# Shaping a minibinder's interface with PurS

The binder covered a surface made mostly of loops, with adjoining bits of helix and strand, on bacterial PurS, a subunit of phosphoribosylformylglycinamidine synthase. All structures and binding effects here were computed rather than measured.

Target sequence: MMAAYLARVYVSLKPTVNDPQGNTIADGLRSLGFGEVGGVRAGKYIEVRLTAASAEEARGRIDAMCDKLLANPIIETYRFEVEDQPGG

Starting binder, 89 residues: SLEERAAEVRIAIRNALDFVEDHGAGMEPEELEEIFREYIRSITRKAERVSGELASRVRGYLERGAALISEPNSLEEIAELVRRALAAV

In silico complex, binder last:
Amino acid sequence: MMAAYLARVYVSLKPTVNDPQGNTIADGLRSLGFGEVGGVRAGKYIEVRLTAASAEEARGRIDAMCDKLLANPIIETYRFEVEDQPGG
Amino acid sequence: SLEERAAEVRIAIRNALDFVEDHGAGMEPEELEEIFREYIRSITRKAERVSGELASRVRGYLERGAALISEPNSLEEIAELVRRALAAV
């Protein structure tokens, strides 16, 4: 029996990896008067809709997708949340 | 399957290309080389699962890229070598 799930995947650069996009955003914010900005890190938010026999199975599939495609594992880390999609 | 293994190689090479293009300019050469060589090891390992010939060919392009990291204004040429590695898959 298959159910529908939504995975919310958060991908970010590892802390030691320089983030030019984040630096540009921080510079822009300071130029606009937000001088309190100490730094910015930009990342990816990805939604994956899938079917699986259980939430546990869905989490395993999402973890595999992150490892194989959604994250660049040498420079990025990821976390995710899986939720039921009641009523489909 | 052999097709799935090849796809994994292409994804890994594309990750290396993205790294060079998005992060190379902002990184000290020593750190750039350390990370790039980690990509070489990962890509080579994955390519071996397809064939030794592919692994040798892909590594050849990537090692040429690594050798350029200490040269000024080399990032475009490094990226081109990574693209050649990708095209070999």
């Amino acid at each position: 029996m298959m159910a529908a799930y939504l995975a919310r995947v958060y991908v970010s650069l590892k802390p030691t990896v320089n983030d030019p996009q984040g630096n540009t955003i921080a510079d822009g914010l300071r130029s606009l008067g937000f001088g309190e900005v100490g730094g910015v890190r930009a990342g990816k938010y990805i939604e994956v809709r899938l079917t699986a026999a259980s939430a546990e199975e869905a989490r395993g599939r999402i973890d595999a997708m992150c490892d194989k495609l959604l994250a660049n594992p040498i420079i990025e880390t990821y976390r995710f949340e899986v939720e039921d999609q009641p009523g489909g | 399957s052999l097709e799935e293994r090849a796809a994994e190689v292409r994804i890994a090479i594309r990750n290396a290309l993205d790294f060079v293009e998005d992060h190379g300019a902002g990184m000290e050469p020593e750190e750039l080389e350390e990370i790039f060589r980690e990509y070489i090891r990962s890509i080579t390992r994955k390519a071996e699962r397809v064939s030794g010939e592919l692994a040798s060919r892909v590594r050849g392009y990537l090692e040429r890229g690594a050798a350029l990291i200490s040269e000024p204004n080399s990032l475009e040429e490094i990226a081109e070598l990574v693209r050649r590695a990708l095209a070999a898959v």

The binder met the target through its first two helices. Each mutant was built on the best design so far, called the current lead, and compared with it.

## 1. Y39D

Binder Tyr39, in helix 2, hydrogen-bonded to target Asn72 and lay against both Asn72 and Ile74. With Y39D in place, predicted engagement was far worse than for the current lead. No reliable pose emerged, but a short, charged side chain probably suited this partly hydrophobic patch poorly.

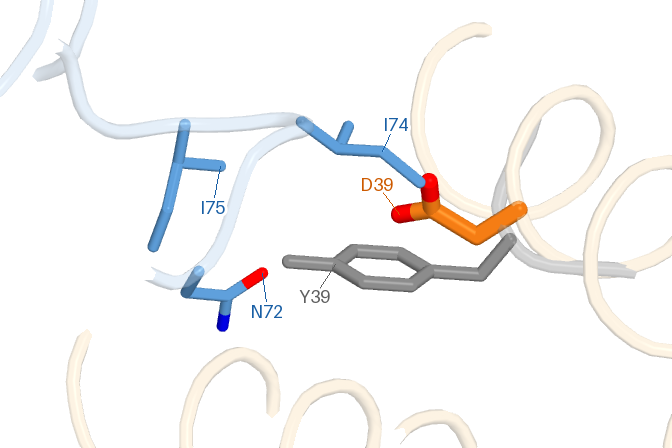
Y39D laid onto the earlier pose, with the old side chain gray, the new one orange, and target Asn72, Ile74 and Ile75 blue. In every panel, a dashed line is a polar contact in that particular model; some don't hold up in repeat predictions, and the text doesn't count them.

## 2. N15Q and K46Y

Binder Asn15, in helix 1, touched target Asn72 and made a backbone hydrogen bond to it; Lys46, in helix 2, had no stable contact. The mutant was a weaker predicted binder than the current lead. Its placement was uncertain, and neither mutation could be blamed from this result alone.

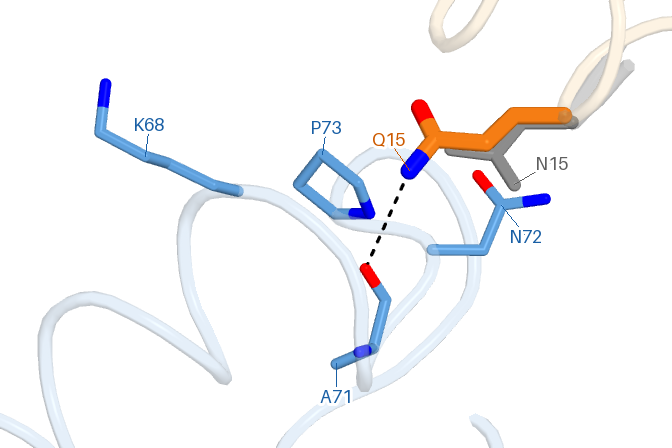
N15Q with target Lys68, Ala71, Asn72 and Pro73.

## 3. F19Y

Binder Phe19, in helix 1, rested on target Ile75. F19Y brought a loss in predicted affinity. There was no dependable pose to inspect, though a hydroxyl may have been costly to bury against isoleucine.

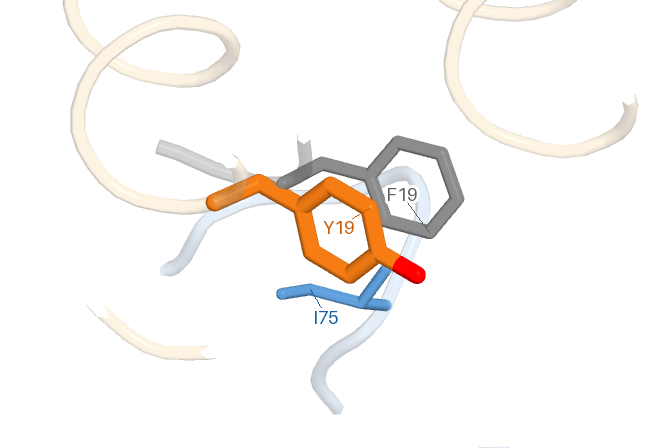
F19Y with target Ile75.

## 4. E8T and I11W

In binder helix 1, Glu8 formed a salt bridge with target Lys68, and Ile11 touched target Leu69. The modelled interaction lost a great deal of strength, and no clear binding mode appeared. The missing charge, the bulky indole or both could have been responsible.

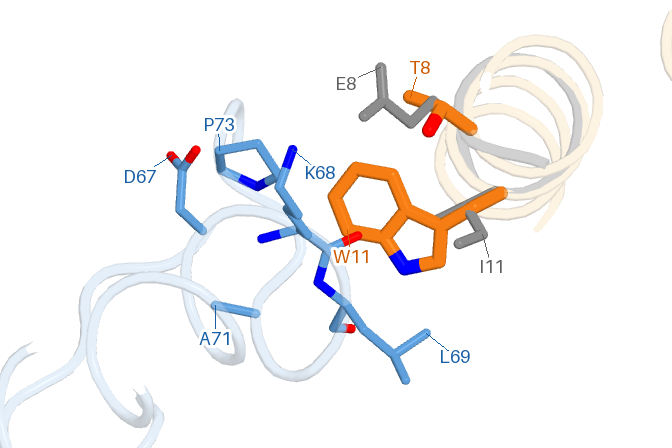
E8T and I11W laid onto the earlier pose, with target Asp67, Lys68, Leu69, Ala71 and Pro73.

## 5. I11L

This mutation changed only binder Ile11, the partner of target Leu69. With I11L applied, predicted binding went down, and the pose was unreliable. Leucine matches isoleucine in size, so the branching pattern probably mattered.

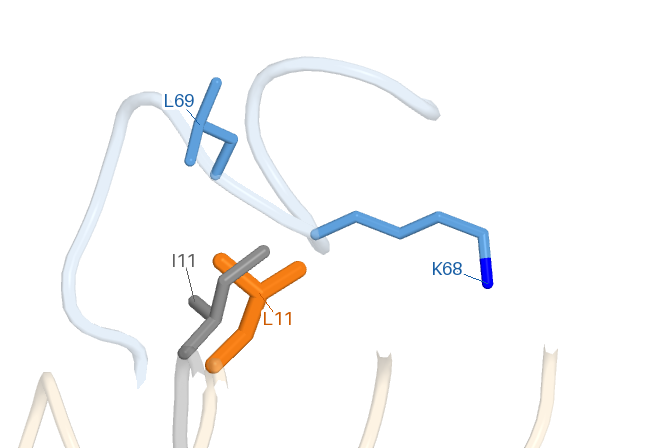
I11L with target Lys68 and Leu69.

## 6. I11F

An aromatic ring replaced binder Ile11 opposite target Leu69. The mutant was predicted to stick worse than the current lead. It could not be placed with confidence; perhaps a flat ring fitted less snugly than compact isoleucine.

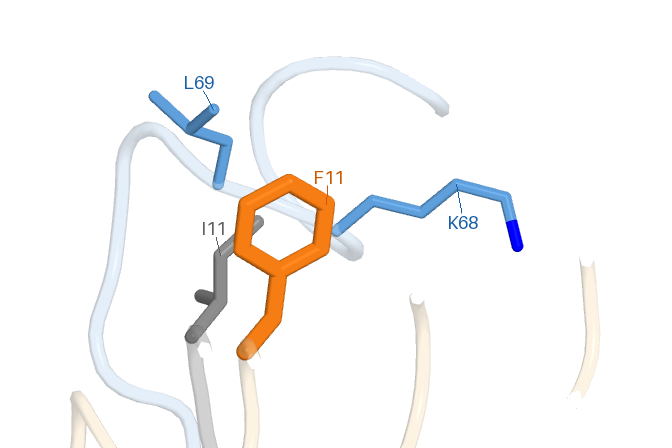
I11F with target Lys68 and Leu69.

## 7. N15Q

Binder Asn15, against target Asn72, was lengthened by one methylene. With N15Q in place, the target was predicted to be engaged about as well as before, so the starting design remained the lead. Gln15 kept the Asn72 contacts and added a hydrogen bond to the backbone of target Ala71, without evident benefit. This suggested that mutant 2 had suffered from K46Y or from the combination.

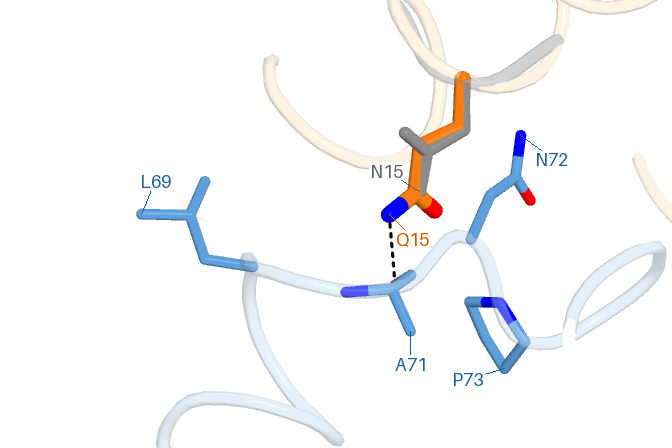
N15Q with target Leu69, Ala71, Asn72 and Pro73.

## 8. R37Y

Binder Arg37, in helix 2, made no lasting target contact. The R37Y mutant was computed to be a roughly equivalent binder and was not kept. Tyr37 found no partner either, which likely explained the indifference.

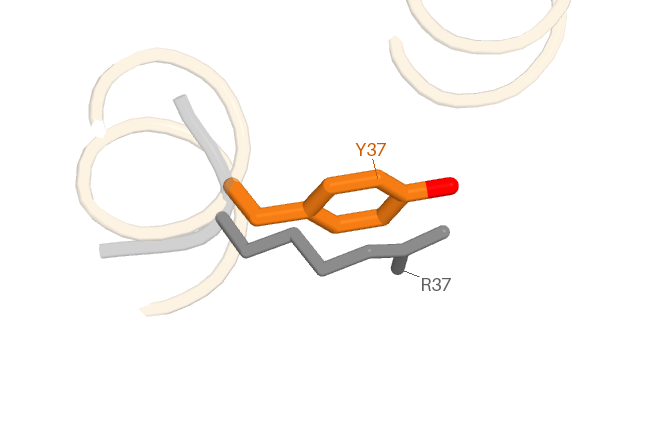
R37Y, with no target residue close enough to draw.

## 9. Y39F

Binder Tyr39, beside target Asn72 and Ile74, lost the hydroxyl with which it could bond to Asn72. Y39F gave a gain in predicted affinity and became the current lead. Phe39 lacked the hydrogen bond but touched both residues and also target Ile75. The paired isoleucines apparently favored a wholly nonpolar neighbor.

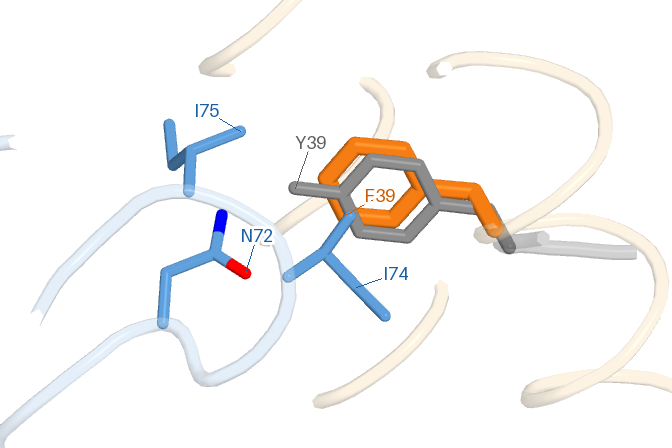
Y39F with target Asn72, Ile74 and Ile75.

## 10. M27L and A79M

Binder Met27, in a loop, grazed target Val17 and Asn18, while Ala79, in helix 4, had no regular partner. The modelled interaction kept about the same strength, and neither mutation was retained. Leu27 settled against target Asn18 to no clear advantage, and Met79 stayed unengaged.

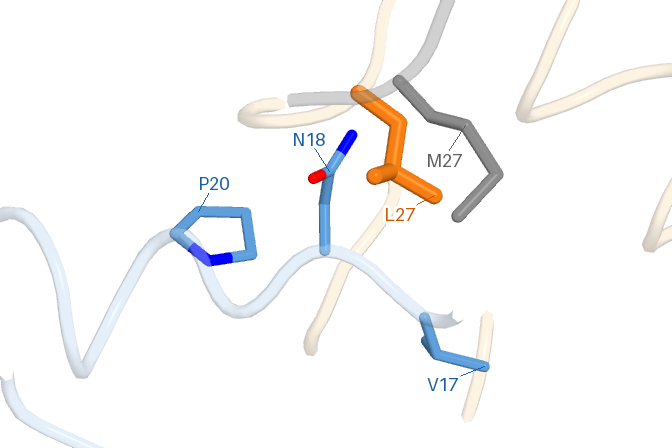
M27L with target Val17, Asn18 and Pro20.

## 11. N15W and F39M

Binder Asn15 contacted only target Asn72, while Phe39 covered target Asn72, Ile74 and Ile75. With both mutations applied, predicted binding rose sharply, making this the current lead.

Trp15 spread over target Lys68, Leu69, Ala71, Asn72 and Pro73 and hydrogen-bonded to the Leu69 backbone. Met39 held on to both isoleucines. Elsewhere, binder Glu31 came against target Asn18 and binder Ile35 against target Ile75, while binder Gly26 lost its backbone hydrogen bond to Asn18. An indole can bury a broad surface while donating a hydrogen bond, a plausible source of the gain, although neither mutation was tested alone.

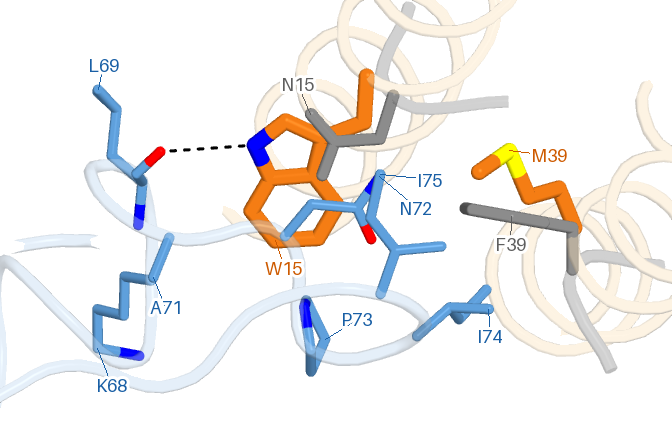
N15W and F39M with target Lys68, Leu69 and Ala71 through Ile75.

## 12. E31K and M39F

In binder helix 2, Glu31 touched target Asn18 and hydrogen-bonded to its backbone, and Met39 sat on target Ile74 and Ile75. The mutant was expected to stick worse than the current lead.

Lys31 only brushed target Thr16, while Phe39 recovered its earlier contacts. Binder Trp15 lost its hydrogen bond and Ile35 its packing. New links from binder His23 to target Val17 and Asn18, and from binder Ala25 to Asn18, evidently did not compensate. The charge reversal may have shifted the interface, but the ring could also have contributed.

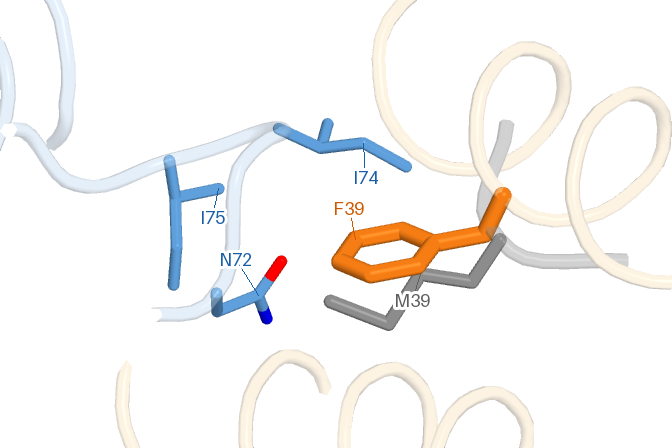
M39F with target Asn72, Ile74 and Ile75.

## 13. W15D and M39L

Binder Trp15 spanned the target patch between Lys68 and Pro73, and Met39 touched both target isoleucines. With W15D and M39L in place, modelled engagement was worse. Asp15 reached only target Asn72, and Leu39 only target Ile74. Reduced nonpolar coverage at either position could have caused the decline.

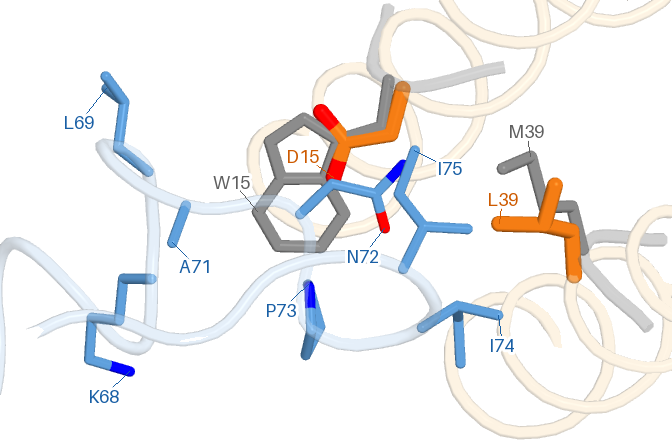
W15D and M39L with target Lys68, Leu69 and Ala71 through Ile75.

## 14. H23V and E31H

Binder His23, in helix 1, leaned on target Leu13, and binder Glu31 held target Asn18. Set against the current lead, the mutant was a weaker predicted binder. Val23 merely skimmed target Asn18 and Pro20, as His31 did target Thr16, Val17 and Asn18. Trading firm contacts for glancing ones was the likely cost.

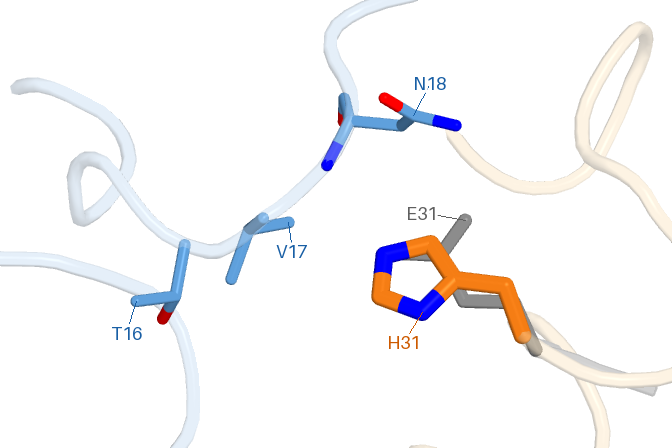
E31H with target Thr16, Val17 and Asn18.

## 15. I11Y

Binder Ile11 still lay against target Leu69. I11Y produced a loss in computed affinity. Tyr11 touched Leu69 too, so the contacts did not explain the result, though it matched the earlier preference for isoleucine.

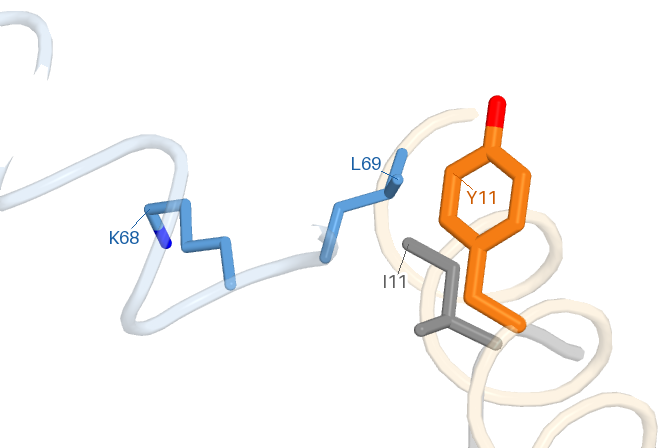
I11Y with target Lys68 and Leu69.

## 16. E31F

Binder Glu31, hydrogen-bonded to the backbone of target Asn18, was mutated alone. The predicted interaction lost strength against the current lead. Phe31 scarcely reached target Thr16, although binder His23 and Gly26 picked up hydrogen bonds to Asn18. A phenyl ring presumably could not replace glutamate's polar grip on this loop.

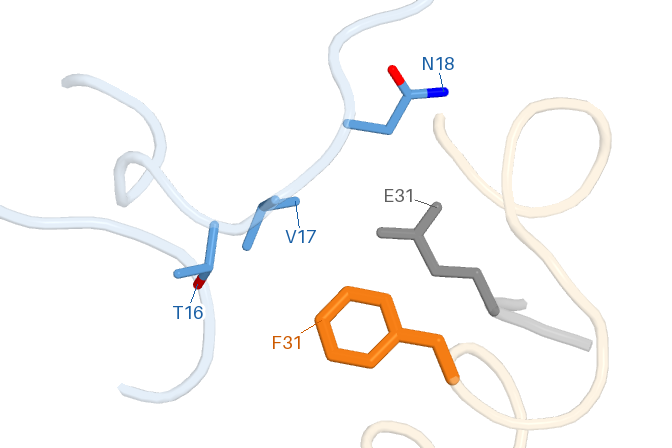
E31F with target Thr16, Val17 and Asn18.

## 17. H23F

Binder His23 had target Leu13 as its only steady partner. With H23F applied, predicted binding went up, and the mutant became the current lead. Phe23 kept Leu13 and added target Pro20 and Ile75. The larger, less polar ring probably bridged these hydrophobic side chains better.

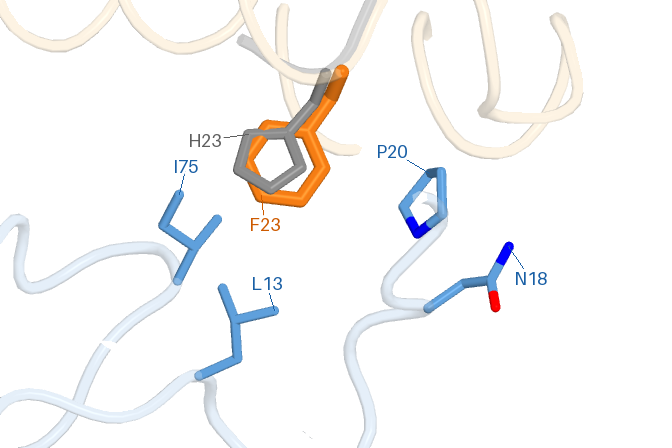
H23F with target Leu13, Asn18, Pro20 and Ile75.

## 18. M27L

Binder Met27 now rested against target Asn18. The binder bearing M27L was predicted to stick about as well as the current lead, so methionine stayed. Leu27 touched target Pro20 as well as Asn18, but either side chain seemed adequate in this loop.

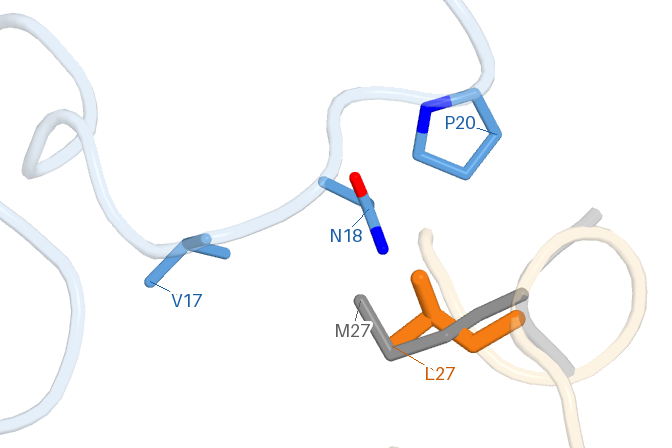
M27L with target Val17, Asn18 and Pro20.

## What PurS wanted from a binder

The best design was mutant 17, carrying N15W, H23F and Y39M relative to the start. Its interface was modelled with confidence, and its predicted binding was far better than the starting design's.

Final sequence: SLEERAAEVRIAIRWALDFVEDFGAGMEPEELEEIFREMIRSITRKAERVSGELASRVRGYLERGAALISEPNSLEEIAELVRRALAAV

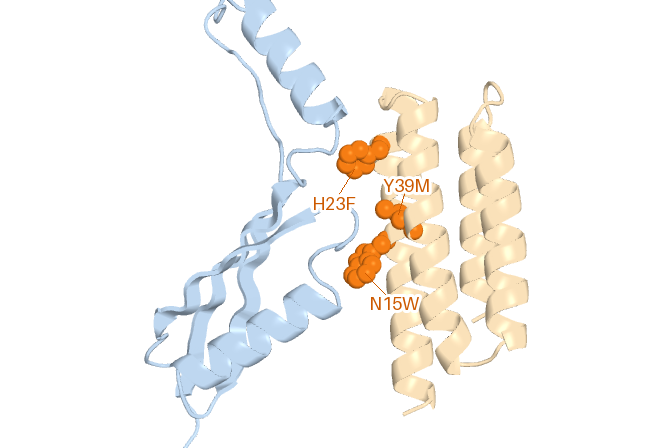
The final complex, with the target pale blue, the binder pale orange and the side chains that differ from the start as orange spheres.

The predictions favored broad hydrophobic coverage from binder helix 1: Trp15 across the target's Lys68 to Pro73 stretch, and Phe23 against target Leu13, Pro20 and Ile75. They also favored a nonpolar residue at binder position 39 that reached both target Ile74 and Ile75, although methionine and phenylalanine were never compared in isolation. Binder Phe19, Ile35 and Glu38 completed the cover over that pair.

Around this core, the predictions favored keeping binder Ile11 against target Leu69 and binder Glu31 on the backbone of target Asn18. Binder Glu8 retained its salt bridge to target Lys68, but its value was never isolated. They disfavored aspartate at binder position 39, ring hydroxyls at 19 or 39, leucine or aromatics at 11, and giving up the glutamate at 31.